Biochemist: The target is a DUF4919 domain-containing protein from Flavobacteriales, and the sequence may be only one domain of it. The binder is a 63-residue helical minibinder.
Target sequence: MSENDKKLIPYFQSKDLKKSDYAEIIKISNASLKEFPLNLRVMNFLGYIYHLDGNEAMANKVSHNFYGLFSAIFSSGDGRDCKTGFHVISVSHEYVVMNMLELEIASQGLSGDCDYLSLPKDKYKLPGVYFNITKLKEKGFDF
Starting binder: DRVEAVVKLAIRLAKDLGYDIDLFEDLLKKIKETKDEIKAMELAIKLLSLVFKKDGFEEIKKQ

Modelled complex:
């Protein structure tokens, strides 16, 4: 977790965001995205903060990038099997996907080369969701 | 294009799970009629999330 991401944690958890906080959140969020341009969690939060700040142009721009990456994940597979699992570049992307789909995670584990996030059988028709993490260490990323 | 990718996945999963695709027709029409790409994407993600749920078809009927 980067230093900028650590600075955002109190704001992620706050239910009482003040208008005076928006400039600081925007500054930290943009610094975080410079370090990890594909950070879905920060993109989603930044889009929300721009909206609260009344900057709809930037809110729409960030949300467009967020949903662009989101649609690419859904185009990469169907989540049904390890071979057809959704391709992501970090575990954080898996949790963003599960949160956006409103999926409750019963457990997390490995199934072959894939992460498998299981679902409670009493609420869902599928037993779980498969993810394939793309390793980027050789290209200078380690997420 | 981006919206279409999410919708295609939702339809594929619904068929694999044995759902009647006609239950999705009203939501699919609403997605196609929504010109704002961000709002259309939000609806498409909602469609996909409903396919995972046991009671998803009942929620589709209420929309």
């Amino acid at each position: 977790m980067s230093e900028n991401d650590k600075k955002l944690i109190p704001y992620f958890q706050s239910k009482d965001l003040k208008k005076s906080d928006y400039a600081e959140i925007i500054k930290i969020s943009n610094a975080s995205l410079k370090e990890f341009p594909l950070n879905l969690r920060v993109m989603n939060f930044l889009g929300y903060i721009y909206h609260l700040d009344g900057n709809e142009a930037m809110a729409n721009k960030v949300s467009h990038n967020f949903y662009g990456l989101f649609s690419a994940i859904f185009s990469s597979g169907d989540g049904r099997d390890c071979k057809t699992g959704f391709h992501v570049i970090s575990v954080s992307h898996e949790y963003v996907v599960m949160n956006m789909l409103e999926l409750e995670i019963a457990s997390q584990g490995l199934s072959g080369d894939c992460d498998y996030l299981s679902l409670p059988k009493d609420k869902y028709k599928l037993p779980g969701v498969y993810f394939n993490i793309t390793k980027l260490k050789e290209k200078g990323f380690d997420f | 294009d981006r919206v279409e990718a999410v919708v295609k996945l939702a339809i594929r999963l619904a068929k694999d799970l044995g759902y009647d695709i006609d239950l999705f027709e009203d939501l699919l029409k609403k997605i196609k009629e929504t010109k704002d790409e961000i709002k259309a994407m939000e609806l498409a993600i909602k469609l996909l999330s409903l396919v995972f749920k046991k009671d998803g078809f009942e929620e589709i009927k209420k929309q």
What does the site look like?

Structural biologist: Much of it is a helical surface, with the target's His64, Tyr67, Phe70, Ser71 and Phe74 beside Met100 and Leu101. Around it lie Phe86 on a strand and loops carrying Asp78, Arg80, Glu102, Leu103 and the lysine-rich stretch from Lys121 to Leu126. The binder covers this with helices 1 and 3 and the loop after helix 3. Structures and binding outcomes alike are computed, the latter from interface scores on predicted models; nothing here is measured.

Biochemist: Then the starting design is our first reference, replaced only when a step improves on it. Step one pairs p.Arg2Phe with p.Leu9Glu, both on helix 1. What do the old residues do?

Structural biologist: Arg2 hydrogen-bonds to the target's His64, side chain and backbone, and lies against Gly68 and Ser71. Leu9 sits against Phe74, Asp78 and Phe86. With both replaced, predicted binding is greatly reduced, and the reference stays. The model no longer places the binder reliably, so new contacts can't be read. A likely contributor is Glu9, which puts a negative charge where leucine met two aromatic rings and an aspartate.

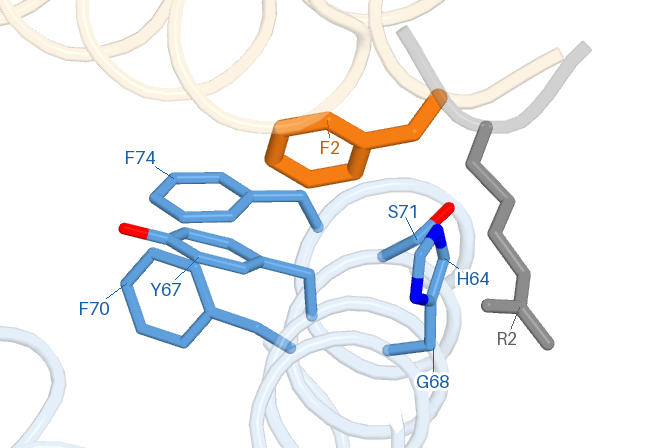
p.Arg2Phe near target residues His64, Tyr67, Gly68, Phe70, Ser71 and Phe74, with the old side chain gray, the new one orange and the target blue. Only one of the repeated predictions is pictured each time, with dashes for its possible hydrogen bonds; the text counts only contacts that most of the models share.

Biochemist: Next, p.Arg2Leu comes with p.Leu48Tyr. Leu48 is on helix 3, against the target's Phe74 and Leu101.

Structural biologist: Arg2 has the same polar contacts as before. Predicted affinity decreases sharply, so the reference is kept. Again the binder's placement is uncertain. Leucine can't replace arginine's hydrogen bonds, and tyrosine may be too bulky at 48, but the pair leaves the blame unassigned.

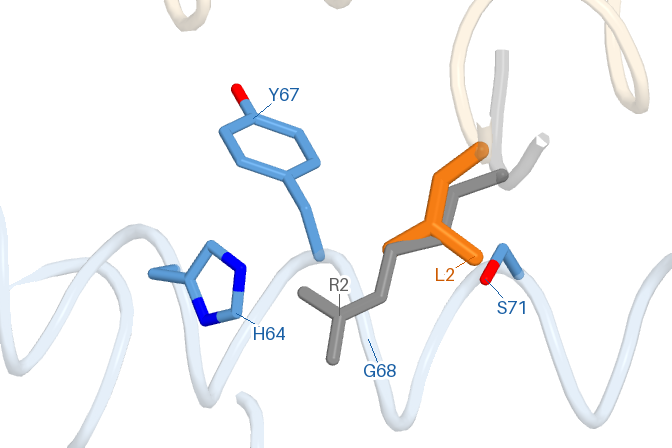
p.Arg2Leu near target residues His64, Tyr67, Gly68 and Ser71.

Biochemist: What about two histidines on helix 3, p.Glu37His and p.Phe52His?

Structural biologist: Glu37 hydrogen-bonds to the target's His64. Phe52 packs against Leu103 and Leu126, while its backbone pairs with that of Lys125. Computed binding is unchanged, and the reference stands. His37 makes no steady contact; His52 keeps Leu103 and the backbone pairing but loses Leu126. The hydrogen bond from Glu37 therefore seems to contribute little.

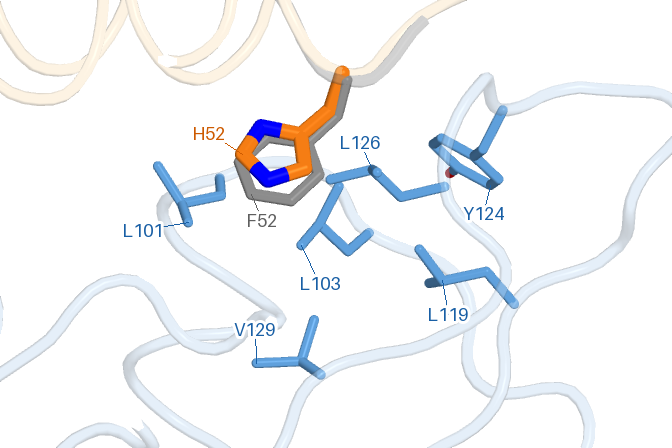
p.Phe52His near target residues Leu101, Leu103, Leu119, Tyr124, Leu126 and Val129.

Biochemist: Staying on helix 3, p.Glu42Ala and p.Ile45Gly both trim side chains.

Structural biologist: Glu42 only grazes the target's Tyr67, whereas Ile45 fills space against Tyr67, Phe70 and Met100. Predicted binding falls a long way, and the reference holds. No reliable arrangement emerges. The probable reason is that glycine leaves a hydrophobic gap at 45 and may also loosen the helix.

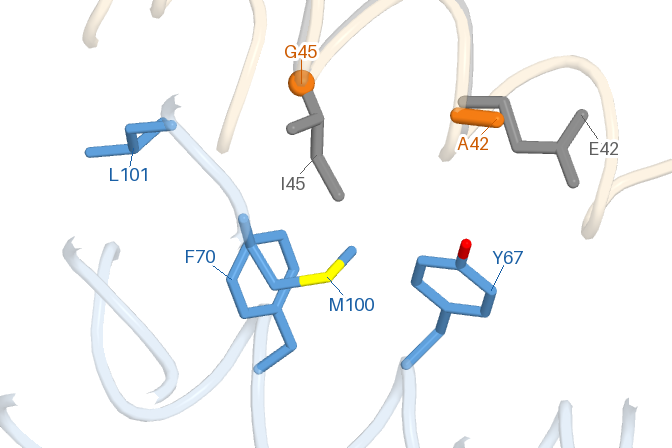
p.Ile45Gly and p.Glu42Ala near target residues Tyr67, Phe70, Met100 and Leu101.

Biochemist: Now helix 1 gets larger side chains: p.Ala5Leu and p.Leu13Tyr.

Structural biologist: Ala5 comes only lightly near the target's Ser75, and Leu13 rests on Arg80. Predicted affinity is level, so neither is carried forward. Leu5 now packs on Ser75, and Tyr13 reaches Asp78, Arg80 and Leu126, with a hydrogen bond to the backbone of Asp78. Meanwhile Arg2 loses packing on His64, and Val6 loses Ser71 and Phe74. Those losses may offset the gains.

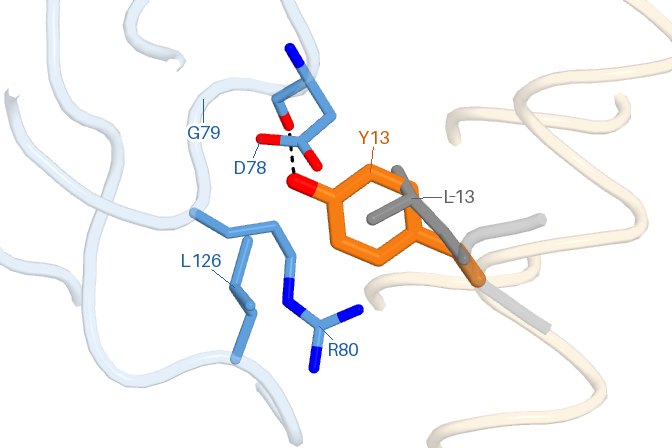
p.Leu13Tyr near target residues Asp78, Gly79, Arg80 and Leu126.

Biochemist: The next pair is p.Tyr19His, in the loop after helix 1, and p.Phe52Leu.

Structural biologist: Tyr19 leans on the target's Lys125; Phe52 has the Leu103 and Leu126 contacts already described. Predicted binding is improved, plainly though not hugely, and both replacements enter the reference. His19 and Leu52 keep their predecessors' contacts, and the binder's Lys54 gains packing on Lys125. Leucine may simply fit this greasy patch better, but the contacts don't prove it or separate the two changes.

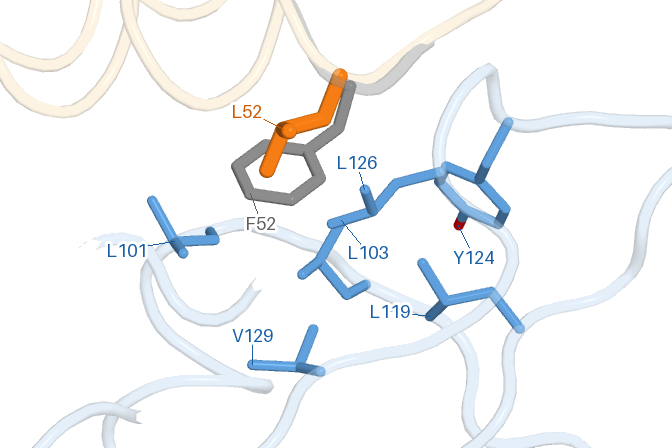
p.Phe52Leu near target residues Leu101, Leu103, Leu119, Tyr124, Leu126 and Val129.

Biochemist: On that new reference, p.Leu9Phe joins p.Lys54Tyr.

Structural biologist: Leu9 still touches Phe74, Asp78 and Phe86. Lys54, in the loop after helix 3, hydrogen-bonds to the backbone of the target's Lys121, pairs backbone to backbone with Lys123, and packs on Lys123, Tyr124 and Lys125. Computed binding goes down heavily; the reference remains. The pose is unreliable. Tyrosine can't supply lysine's positive charge, and phenylalanine may crowd position 9, though neither effect is isolated.

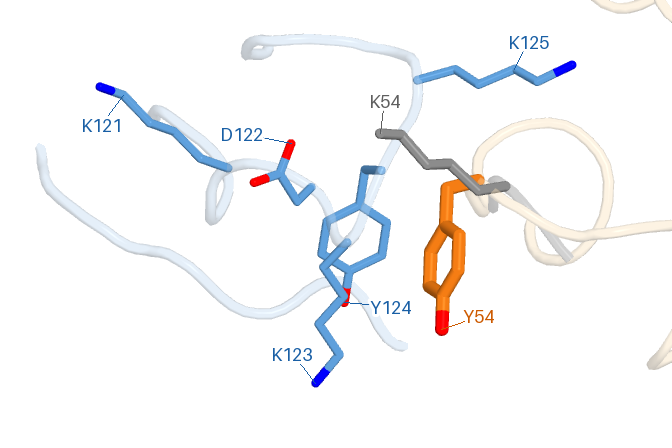
p.Lys54Tyr near target residues Lys121, Asp122, Lys123, Tyr124 and Lys125.

Biochemist: Position 2 returns with p.Arg2Pro, alongside p.Leu23Ala on helix 2.

Structural biologist: Arg2 now hydrogen-bonds to the target's His64 and packs on Gly68; Leu23 has no steady contact. Predicted binding is unchanged, and the reference stays. Pro2 merely skims Tyr67 and Ser71, Ala23 touches nothing, and Val6 loses Phe74. Arg2's contacts thus look dispensable here, perhaps because they sit near the chain's end.

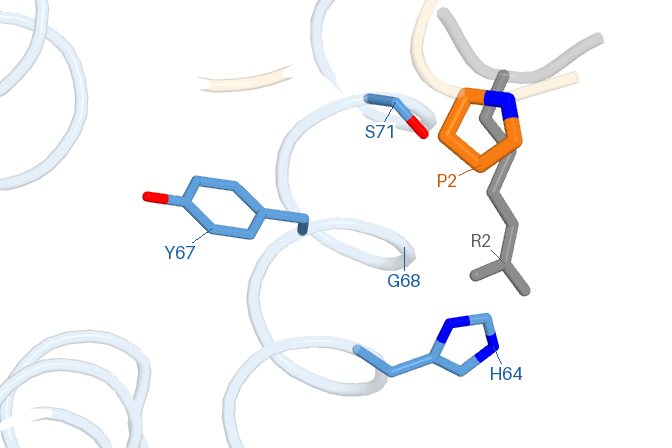
p.Arg2Pro near target residues His64, Tyr67, Gly68 and Ser71.

Biochemist: And p.Ala5Pro with p.Leu52Arg?

Structural biologist: Ala5 is still a marginal neighbor of Ser75, while Leu52 packs on Leu103 and Leu126. Predicted affinity decreases greatly, so both are dropped. Arg52 keeps Leu103 and the backbone pairing with Lys125 but loses Leu126. Elsewhere, Val6 loses Ser71, Leu9 loses Phe74 and Asp16 loses packing on Arg80. A charged arginine suits a greasy patch beside lysines poorly, and proline can disturb a helix; either could contribute.

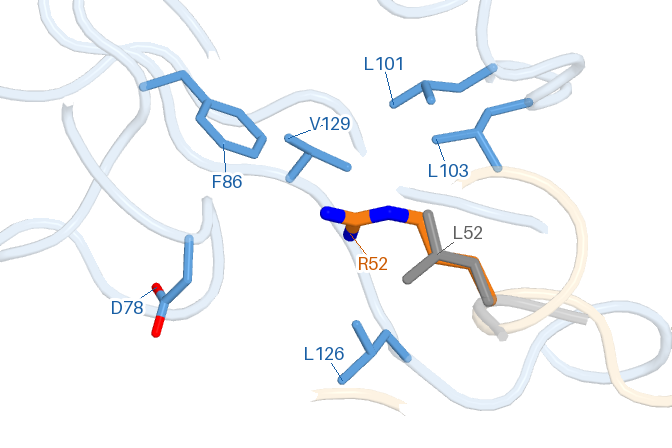
p.Leu52Arg near target residues Asp78, Phe86, Leu101, Leu103, Leu126 and Val129.

Biochemist: Consider p.Glu42Asp and p.Lys46Glu, one a shortening, the other a charge reversal.

Structural biologist: Glu42 barely meets Tyr67; Lys46 forms a salt bridge with the target's Glu102. Predicted binding is reduced, and the reference is retained. Asp42 gains a hydrogen bond to Tyr67, but Glu46 has no steady contact. Losing the attraction to Glu102 is the likelier cost, since two negative charges repel.

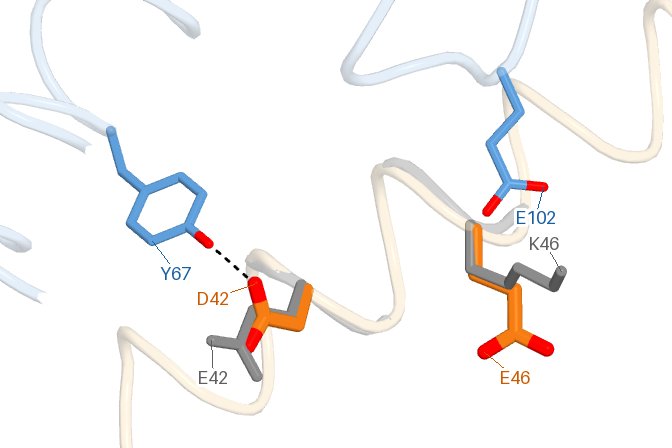
p.Glu42Asp and p.Lys46Glu near target residues Tyr67 and Glu102.

Biochemist: Position 37 comes up again, as p.Glu37Phe, with p.Phe57Glu on helix 4.

Structural biologist: Glu37 hydrogen-bonds to His64, and Phe57 touches nothing on the target. Computed binding goes up by a large margin, and both replacements join the reference. Phe37 packs on His64 and Tyr67, and Met41 gains Ser71. Glu57 remains without contact, so the new aromatic packing at 37 is the likelier source, though the pair isn't tested apart.

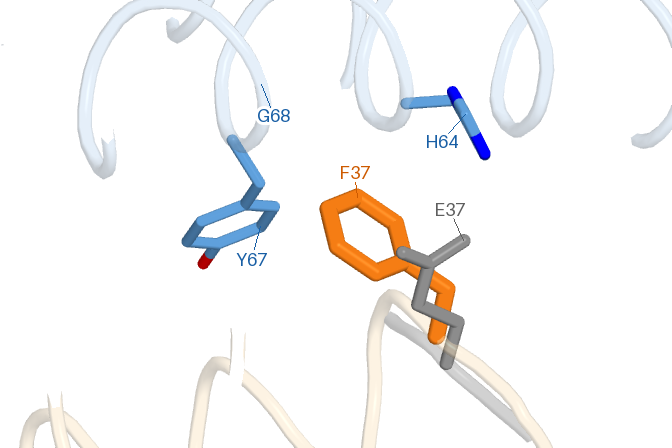
p.Glu37Phe near target residues His64, Tyr67 and Gly68.

Biochemist: Would a larger ring do as well? This step has p.Phe37Trp plus p.Leu9Met.

Structural biologist: Phe37 packs on His64 and Tyr67, Leu9 on Phe74, Asp78 and Phe86. Predicted binding is reduced, and the reference stands. Both newcomers keep those contacts. Arg2 gains Ser71, but Val6 loses it and Ile38 loses Asn60. Tryptophan's bulk may shift its neighbors; the contacts don't settle which replacement matters.

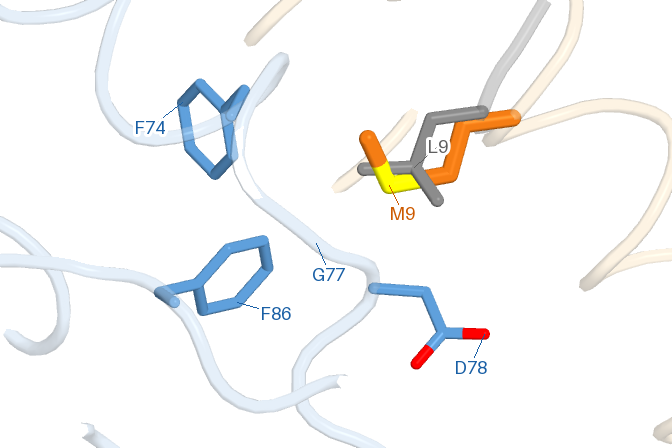
p.Leu9Met near target residues Phe74, Gly77, Asp78 and Phe86.

Biochemist: Next come p.Glu42Lys and p.Lys53Ser.

Structural biologist: Glu42 now packs on Tyr67. Lys53, in the loop after helix 3, forms a salt bridge with Glu102 and packs on Tyr124. Predicted affinity holds steady, and the reference is kept. Lys42 still packs on Tyr67; Ser53 makes only faint contacts, and Lys54 loses Lys125. Lys46 still pairs with Glu102, which may explain why losing Lys53 is tolerated.

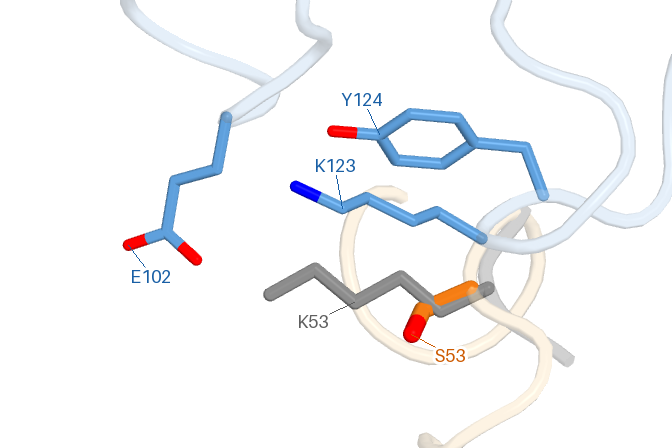
p.Lys53Ser near target residues Glu102, Lys123 and Tyr124.

Biochemist: And p.Phe37Leu with p.Lys54Arg, which keeps the positive charge at 54?

Structural biologist: Phe37 has its two aromatic neighbors, and Lys54 its hydrogen bond to the backbone of Lys121. Computed binding goes down plainly; neither is adopted. Leu37 keeps His64 but loses Tyr67. Arg54 adds a hydrogen bond to the backbone of Tyr124 and packing on Asp122. Since 54 gains contacts, the missing ring at 37 is the likelier problem.

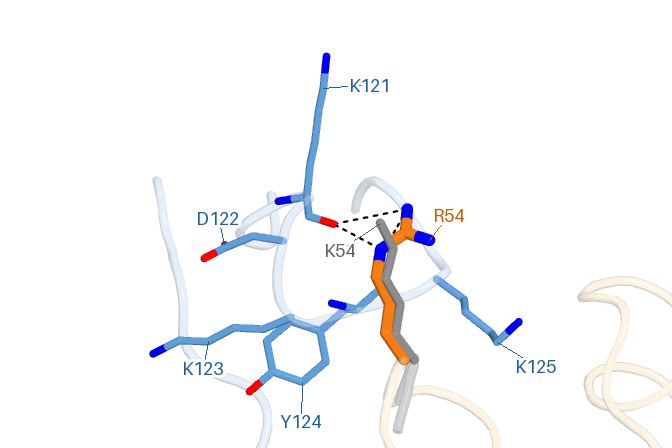
p.Phe37Leu's partner, p.Lys54Arg, near target residues Lys121, Asp122, Lys123, Tyr124 and Lys125.

Biochemist: What if p.Glu42Lys is combined with p.Ile60Ala on helix 4?

Structural biologist: Glu42 packs on Tyr67; Ile60 is clear of the target. Predicted binding is unchanged, as is the reference. Lys42 keeps Tyr67 and Ala60 stays clear. Ile45 gains Phe74, while Asp16 loses packing on Arg80 and Lys54 loses Lys125. These small shifts appear to balance.

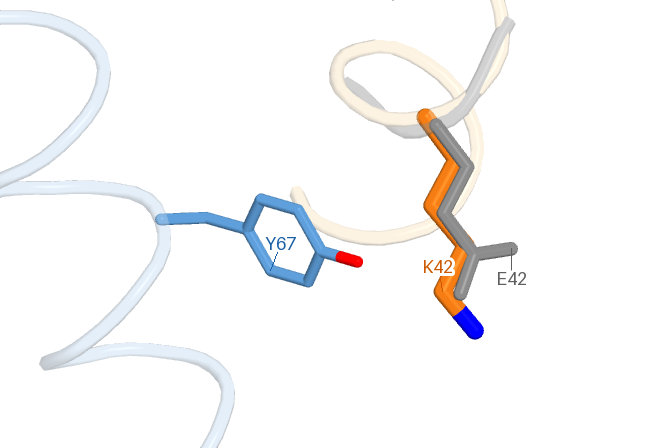
p.Glu42Lys near target residue Tyr67.

Biochemist: The same p.Glu42Lys also appears with p.Asp16Glu on helix 1.

Structural biologist: Asp16 packs on the target's Arg80 and forms a salt bridge with it. Predicted affinity doesn't move, and the reference remains. Glu16 keeps the salt bridge, though it sits near the like-charged Asp78; Lys42 still packs on Tyr67. Preserving the negative charge probably matters more than its exact length.

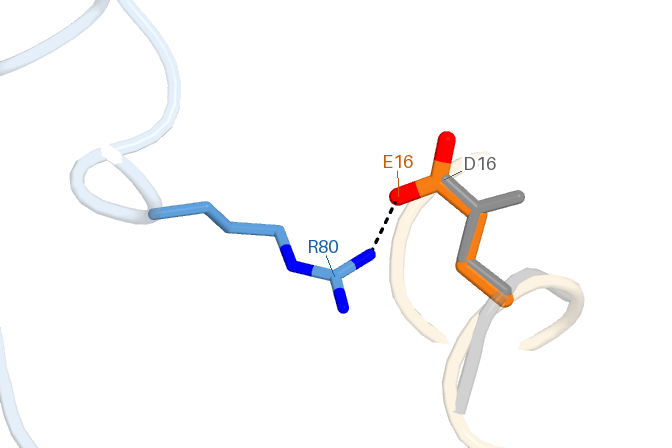
p.Asp16Glu near target residue Arg80.

Biochemist: And p.Asp16Glu with p.Lys53Ser?

Structural biologist: These old residues hold salt bridges to Arg80 and Glu102 respectively. Computed binding stays put, so the reference does too. Glu16 retains its salt bridge; Ser53 only brushes Lys123, Tyr124 and Lys125, and Lys54 loses Lys125. Again, Lys46 may cover for the charge lost at 53.

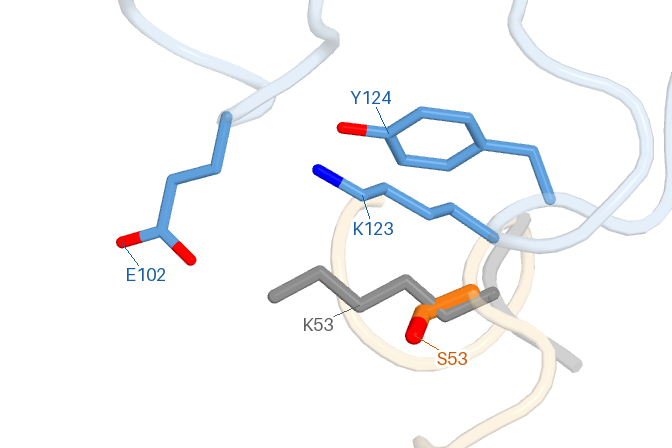
p.Lys53Ser near target residues Glu102, Lys123 and Tyr124.

Biochemist: Which design is best overall?

Structural biologist: The reference carrying His19, Phe37, Leu52 and Glu57. Its predicted binding is greatly improved over the start, with a confidently modelled interface.
Best design: DRVEAVVKLAIRLAKDLGHDIDLFEDLLKKIKETKDFIKAMELAIKLLSLVLKKDGEEEIKKQ

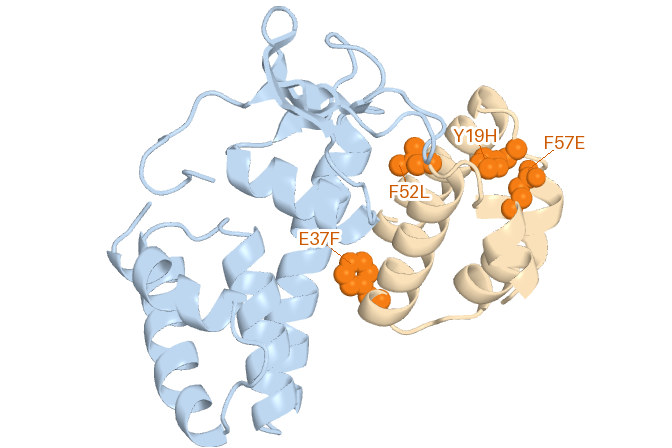
The whole final complex, target pale blue and binder pale orange, with side chains that differ from the start as orange spheres.

Biochemist: So what does this target want from a binder?

Structural biologist: The predictions favor a hydrophobic core with charges at its edges. Position 37 favors phenylalanine against His64 and Tyr67; tryptophan and leucine fare worse there, each in a pair. Position 52 favors leucine against Leu103 and Leu126; histidine is tolerated in place of the original phenylalanine, but arginine accompanies a large loss. Keep leucine at 9 and 48 and isoleucine at 45, since every step altering them loses predicted binding, always with a partner change.

At the edges, position 16 wants a negative charge for Arg80, and aspartate or glutamate serves. Lysine at 46 suits Glu102, while 53 tolerates serine. Lysine at 54 is the safe choice beside the 121–125 loop, although its replacements are never tested alone. Position 42 accepts glutamate or lysine, and Arg2 can give way to proline. Avoid acidic residues facing Glu102, charge within the greasy patches, and glycine or proline in the helices that face the target, bearing in mind that paired changes leave some of these warnings provisional.